Engineer: The target is a DNA-binding domain protein from unclassified Caudoviricetes.

Target sequence: MNNEEVISLIKIYIDDHFAGSQSQYAESMNVSPQFVSAVLRNKKSPSKQMMEHIGVEKIVTTSYKSK

Starting nanobody, numbered sequentially along the chain: EVQLQASGGGLVQAGGSLRLSCAASRSISGSITLGWYRQAPGKQRELVASILSSGNTMYPDSVKGRFAISRDNAENTVYLQMNSLKPEDTAVYYCNTFGRTYESFWGQGTQVTVSS

In silico complex, binder last:
């Protein structure tokens, strides 16, 4: 799952649970509304609480290419 | 489809306690989250407690230390224990499941009224 898919799930969650209110979502996740806006604009990674509420986990992988 | 039935609301004096129950028509063990929400007249719906797929619980600061969410997977039931109730806790309380297909299901509300 890529970043844009995660952001789409967060938007679905906000719509379903908070009637689209980013401010209520932010309060519920104990983050600022500015942080939520930054996540939705793909400028910041979601918090752990935000990821857990949509059932996702951040995985960091490394790959190498030949020269 | 999951049908949810919330119960246990009522009138209680400030400082009192109530326990809400939410019976699900199907298994809740596979849910991403289970949650309790509340909405007072003229206000937006807010989260009051959630259980995550990890088993961890989360509460907003307004209820932390006073409310406790729990579940019984064998009975397909979610509970909300509300202690030290305040008049500002007066609202209709709703239970919700959020499943792995990213669909949510809502129970009917149960009214909680806290008098001073």
């Amino acid at each position: 799952m890529n970043n844009e898919e995660v952001i789409s799930l967060i938007k679905i969650y906000i719509d379903d649970h908070f009637a689209g209110s980013q401010s209520q979502y932010a309060e519920s996740m104990n983050v600022s509304p500015q942080f939520v806006s930054a996540v939705l604009r793909n400028k910041k990674s979601p918090s752990k609480q935000m990821m857990e509420h949509i059932g996702v986990e951040k995985i960091v992988t490394t790959s190498y290419k030949s020269k | 489809e999951v049908q949810l039935q919330a119960s246990g609301g009522g009138l209680v004096q400030a400082g009192g306690s109530l326990r809400l129950s939410c019976a699900a028509s199907r298994s809740i063990s596979g849910s991403i989250t289970l949650g309790w929400y509340r909405q007072a007249p003229g206000k937006q719906r807010e989260l009051v407690a959630s259980i995550l797929s990890s088993g961890n619980t989360m509460y907003p600061d307004s209820v932390k230390g006073r409310f406790a969410i729990s579940r019984d997977n064998a009975e397909n039931t979610v509970y909300l224990q509300m202690n030290s109730l305040k008049p500002e806790d007066t609202a209709v309380y709703y239970c919700n499941t959020f499943g792995r297909t990213y669909e949510s299901f809502w129970g009917q509300g149960t009214q909680v009224t806290v008098s001073s």

Analyst: All structures and outcomes here are computed rather than measured, with each effect resting on an interface score from a structure prediction model.

Engineer: What does E103R, in the binder's CDR3, do?

Analyst: It is about level with the starting design by the score. Neither Glu103 nor Arg103 keeps a steady contact with the target, which is probably why reversing the charge matters so little. The starting design remains the template.

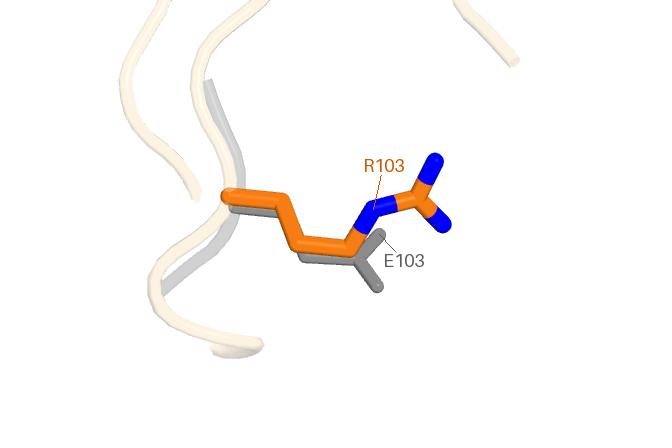
Close-up of E103R, with the old side chain gray and the new one orange; target residues are blue in these views, but none is near enough to appear here. Here and below, any dashes link polar atoms that lie close in one sampled model; a bond that most other predictions lack is treated as absent in the text.

Engineer: And T33Y, in CDR1?

Analyst: By the score it is far inferior, so the template keeps Thr33. That small side chain rests against the target's His53, whereas with tyrosine the model cannot place the binder with confidence. A large aromatic ring may simply not fit there.

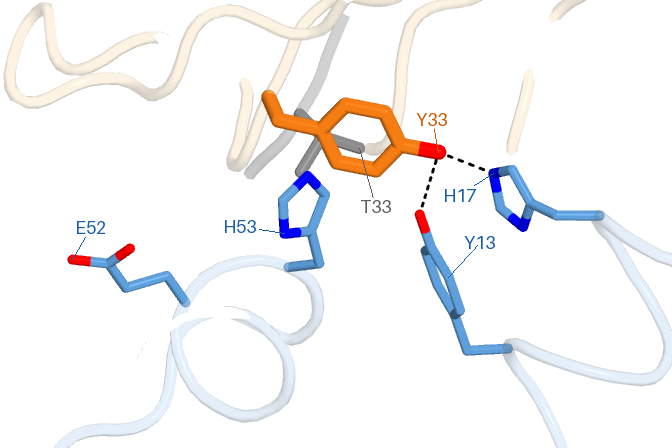
T33Y is shown with target residues Tyr13, His17, Glu52 and His53.

Engineer: How does S104T fare in CDR3?

Analyst: It is superior by the score and becomes the template. Ser104 only grazes the target's Asp16 and His17, while Thr104 packs against both and hydrogen bonds to Asp16. Threonine keeps the hydroxyl and adds a methyl group, which plausibly fills space and steadies the side chain.

Elsewhere, the binder's Trp106 gains a hydrogen bond to the backbone of target Asp16, its Gln44 gains one to target Gln24, and its Ile32 now reaches target Gly55.

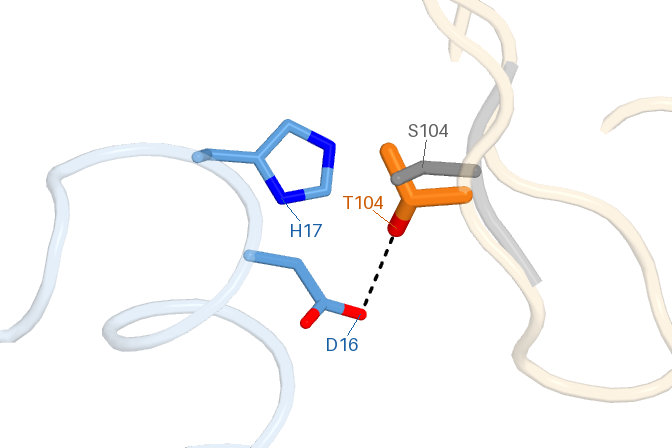
S104T appears beside the target's Asp16 and His17.

Engineer: What comes of M58L, in CDR2?

Analyst: This substitution is superior to the template by the score and is carried forward. Leu58 lies against the same target residues as Met58 does: Met29, Gln49 and His53. The contacts alone therefore don't explain the gain. Leucine is similarly hydrophobic but less flexible, so it may fill the site with less loss of freedom.

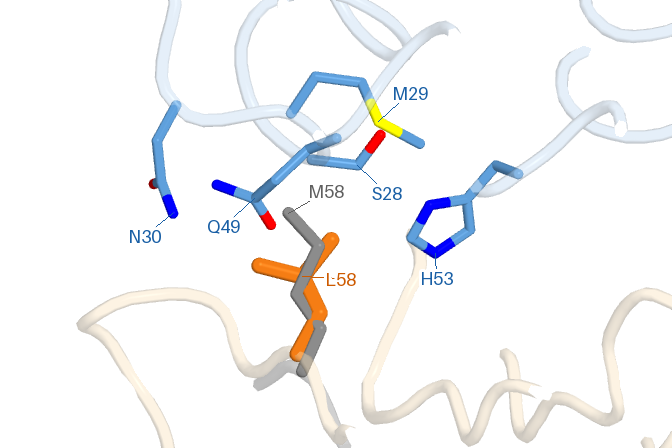
M58L is drawn with target residues Ser28, Met29, Asn30, Gln49 and His53.

Engineer: Take I32F/N96T, in CDR1 and CDR3.

Analyst: The pair is far inferior by the score, and neither is kept. Phe32 meets the target's Ile54 and Gly55 just as Ile32 does, but Thr96 only brushes target His17, to which Asn96 hydrogen bonds. The binder's Leu58 also loses target Met29, and its Trp106 loses the bond to the Asp16 backbone.

A new bond from binder Thr33 to the backbone of target His53 evidently doesn't compensate, nor does binder Glu46 moving away from the like-charged target Glu27. The missing His17 bond is a plausible cause, but this step cannot separate the two substitutions.

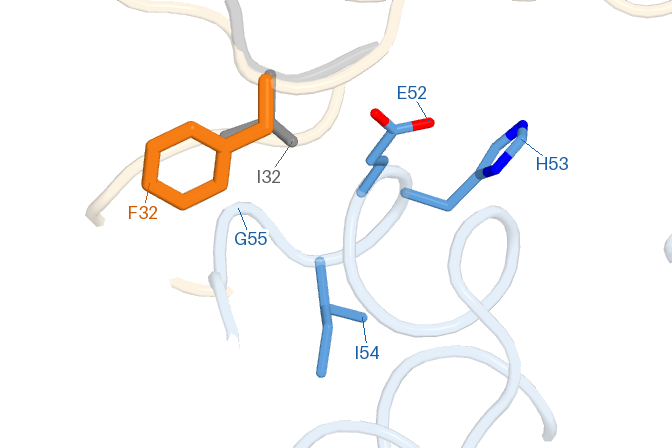
The I32F substitution is shown near target Glu52, His53, Ile54 and Gly55.

Engineer: What about L34N/G99L, also in CDR1 and CDR3?

Analyst: Together they are superior by the score, and both enter the template. Neither position holds a steady contact with the target before or after, so contacts offer no explanation. The substitutions might alter how the loops sit, but that is conjecture, and neither can take the credit alone.

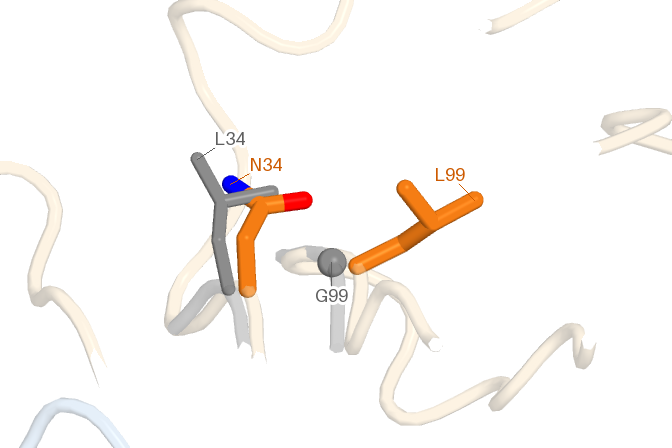
L34N/G99L is shown with no target residue close enough to draw.

Engineer: How does L58S/F98Y, in CDR2 and CDR3, compare?

Analyst: It comes out far inferior by the score, leaving the template as it is. No reliable binding pose emerges. In the template, Leu58 covers the target's Met29, Gln49 and His53, and Phe98 nestles against its Tyr13, His17 and Ile54. Serine gives up most of a hydrophobic side chain, and tyrosine adds a hydroxyl that needs room and a partner. Either change could be responsible.

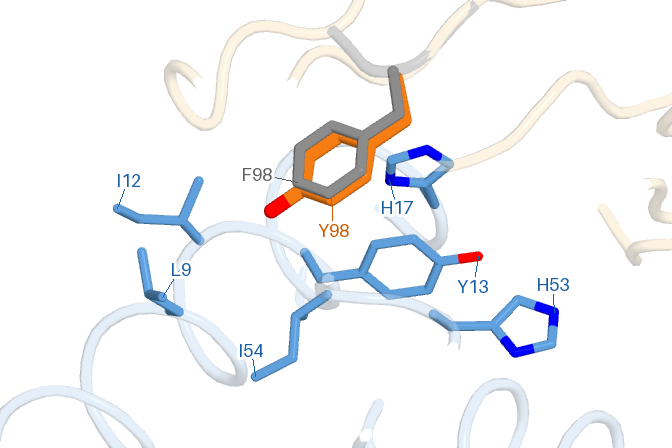
F98Y is overlaid on the template's pose, with target Leu9, Ile12, Tyr13, His17, His53 and Ile54.

Engineer: What happens with L52H, in CDR2?

Analyst: The score rates it far inferior, and Leu52 stays. Leucine packs against both Glu52 and His53 of the target. Histidine keeps the contact with target Glu52 and hydrogen bonds to its backbone, but no longer touches His53. The binder's Asn56 also gains a bond to target Glu52. The likely lesson is that new hydrogen bonds here don't replace a well-fitting aliphatic side chain.

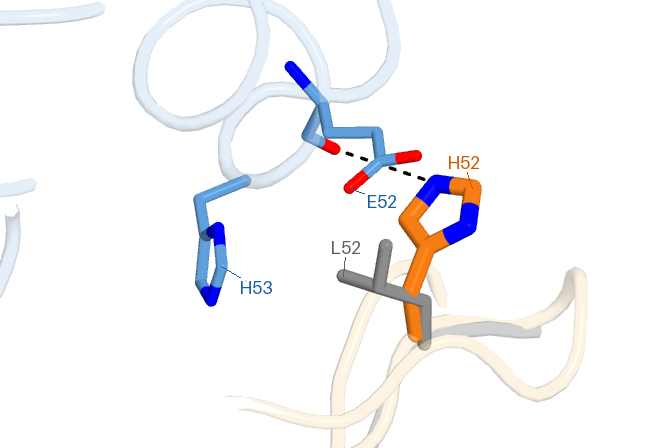
L52H is pictured with the target's Glu52 and His53.

Engineer: And the combination L58A/F98S?

Analyst: That is far inferior by the score and is dropped. The model finds no convincing arrangement for the complex. Alanine is probably too short to cover the target's Met29, Gln49 and His53, and serine has no ring to lay against its Tyr13, His17 and Ile54. Both sites lose nonpolar bulk at once, so their shares are unknown.

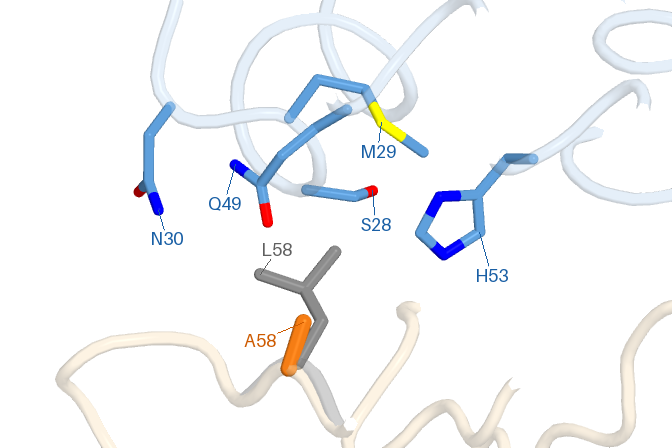
L58A is superimposed on the template's pose, near target Ser28, Met29, Asn30, Gln49 and His53.

Engineer: What does F98M do on its own?

Analyst: By the score, the variant is far inferior, so the template retains Phe98. With methionine, the binder's placement becomes uncertain. Since the side chain is still hydrophobic, that property alone seems insufficient. The target's Tyr13, His17 and Ile54 appear to suit a flat, rigid ring, which can pack against other rings as a flexible chain cannot.

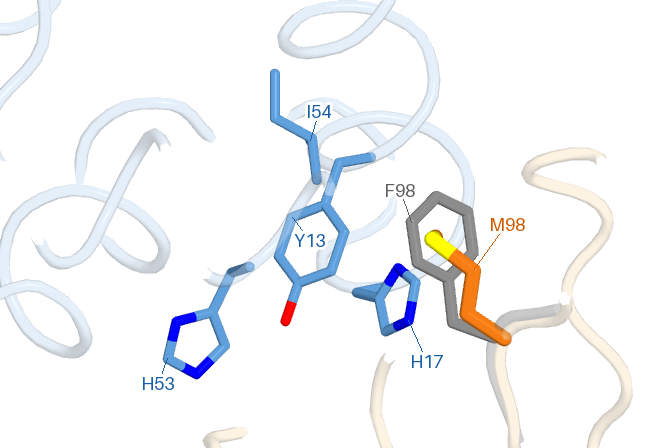
F98M is laid onto the template's pose, with target Tyr13, His17, His53 and Ile54.

Engineer: How about Y102V, in CDR3?

Analyst: The score puts it roughly on a par with the template, which keeps Tyr102. Tyrosine touches the target's Leu9, and valine touches both Leu9 and Ile12. This nonpolar patch seems to accept either side chain, with no need for the ring or hydroxyl and no clear reward for the added contact.

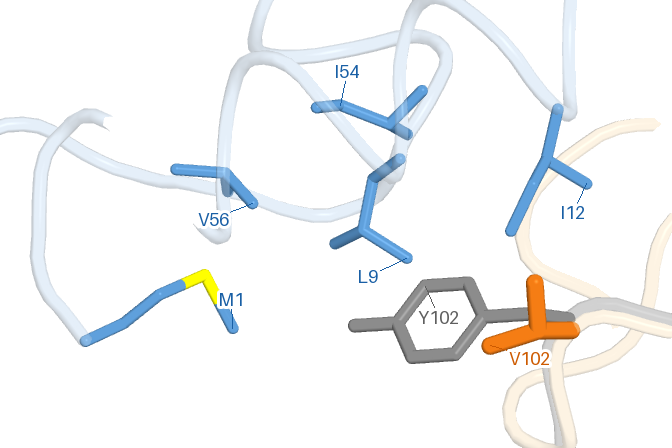
Y102V is shown among target residues Met1, Leu9, Ile12, Ile54 and Val56.

Engineer: Where does F98G land?

Analyst: Far inferior to the template by the score, and it is not adopted. Glycine has no side chain to offer the target's Tyr13, His17 and Ile54. The binder takes up a different pose, in which Gly98 merely skims target Ser8. This suggests that the phenylalanine ring helps fix where the binder sits.

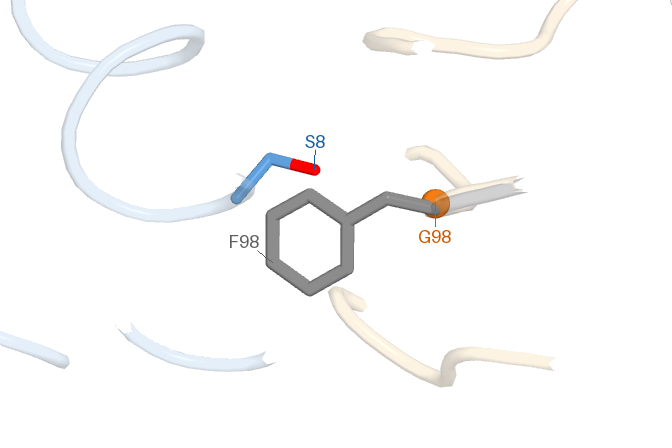
F98G is shown near target Ser8, with the template binder laid onto the variant's pose.

Engineer: What is the effect of N56K/L58I, both in CDR2?

Analyst: This step is far inferior by the score, so the template is unchanged. Asn56 lightly touches the target's Glu52, yet Lys56 forms no lasting contact despite its complementary charge. Ile58 likewise has none, where Leu58 meets target Met29, Gln49 and His53, and the pose shifts. Isoleucine branches closer to the backbone than leucine or methionine and may fit poorly, though the lysine could also be the cause.

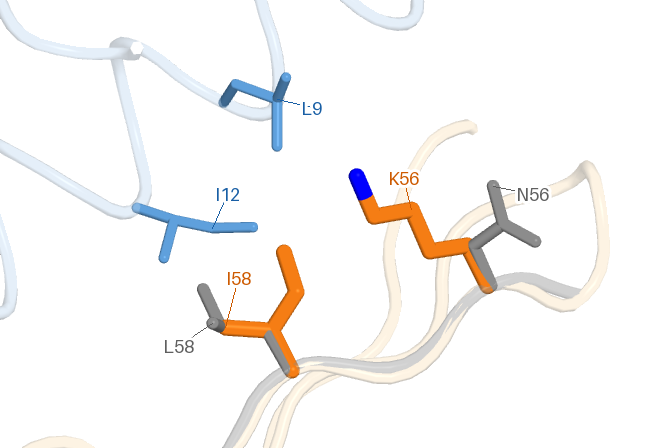
N56K/L58I is shown near target Leu9 and Ile12, with the template binder laid onto the variant's pose.

Engineer: And N96L, in CDR3?

Analyst: It proves far inferior by the score, and Asn96 is retained. Leucine is close to asparagine in size and shape but cannot make its hydrogen bond to the target's His17, and the model settles on no dependable pose. That points to a need for the polar amide, consistent with the earlier variant in which Thr96 loses the same bond.

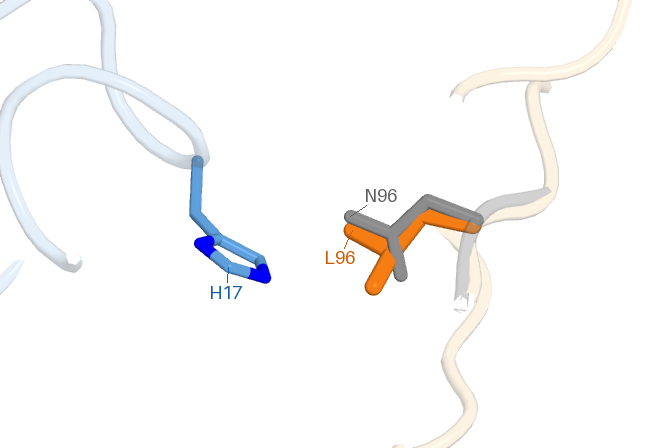
N96L is overlaid on the template's pose beside target His17.

Engineer: What does L52Y give?

Analyst: A design far inferior by the score, so leucine remains in the template. Tyrosine preserves the packing against the target's Glu52 and His53 and adds a hydrogen bond to His53, while the binder's Ser50 also comes to pack against that histidine. These contacts don't account for the drop. Taken with L52H, the result suggests that polar rings suit this position less well than leucine does.

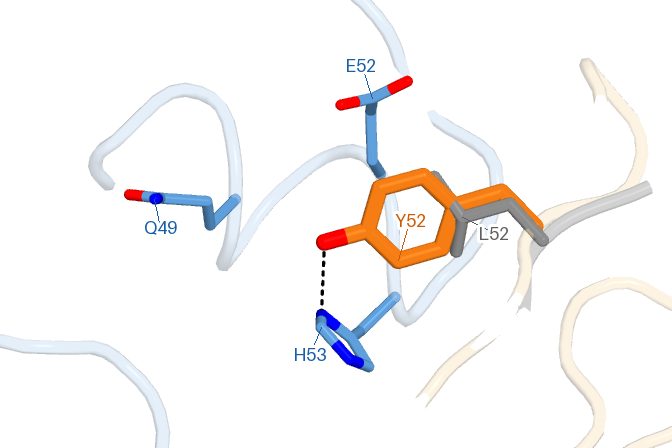
L52Y is drawn with the target's Gln49, Glu52 and His53.

Engineer: How does T33F/N96I do, in CDR1 and CDR3?

Analyst: The score ranks it far inferior, and both substitutions are discarded. No trustworthy pose is predicted. Phenylalanine puts a large ring where Thr33 meets the target's His53, and isoleucine cannot reproduce the bond from Asn96 to target His17. These echo T33Y and N96L respectively, so either might be enough.

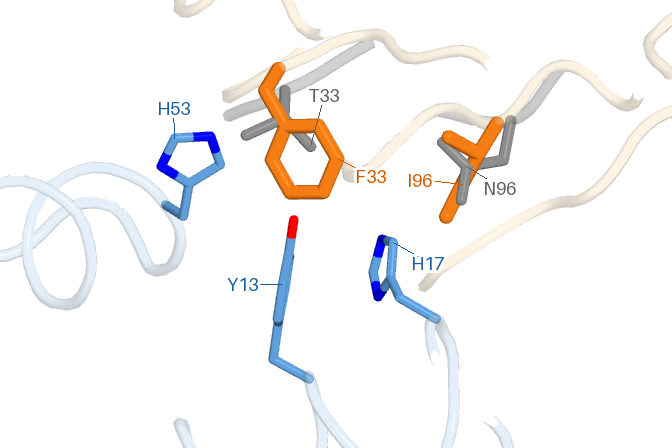
T33F/N96I is superimposed on the template's pose, with target Tyr13, His17 and His53.

Engineer: Which design is best overall?

Analyst: The template carrying L34N/M58L/G99L/S104T. It is far superior to the starting design by the score, and its predicted interface is moderately confident.

Final sequence: EVQLQASGGGLVQAGGSLRLSCAASRSISGSITNGWYRQAPGKQRELVASILSSGNTLYPDSVKGRFAISRDNAENTVYLQMNSLKPEDTAVYYCNTFLRTYETFWGQGTQVTVSS

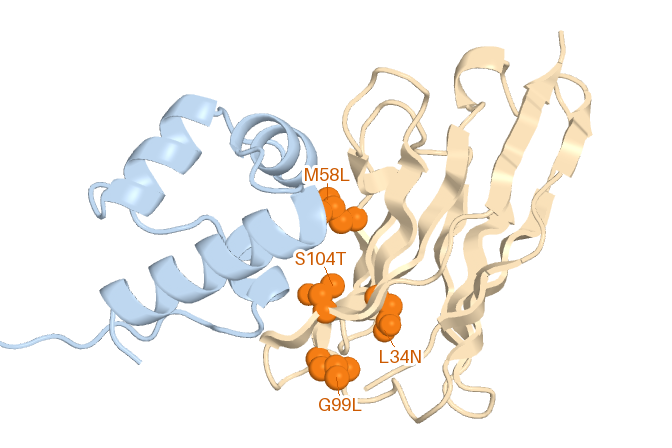
The whole final complex is shown with the target pale blue, the binder pale orange and the side chains that differ from the start as orange spheres.

Engineer: What does this target want from a binder?

Analyst: The predictions favor close-fitting side chains around two helical histidines on the target, His17 and His53. Near His17, they favor the binder's Phe98 ring, which also meets target Tyr13 and Ile54, the Asn96 amide for its hydrogen bond, and Thr104 for packing and bonding to target Asp16. The binder's framework residues Tyr37, Arg45 and Trp106 also contact His17, though they are untested.

Around target His53, the predictions favor a small residue such as threonine at binder position 33 and leucine at 52 and 58, with Ser50 supplying a modelled hydrogen bond. The binder's Asn34 and Leu99 are favored as a pair without steady target contact, while its positions 102 and 103 tolerate the alternatives tried.

The predictions argue against a bulky ring at binder position 33, polar rings at 52, losing the amide at 96 and removing the ring at 98. Serine, alanine and isoleucine at 58 are suspect, though each appears only alongside another substitution. Extra hydrogen bonds are not enough for better predicted binding when the side chain that brings them seems to fit less well.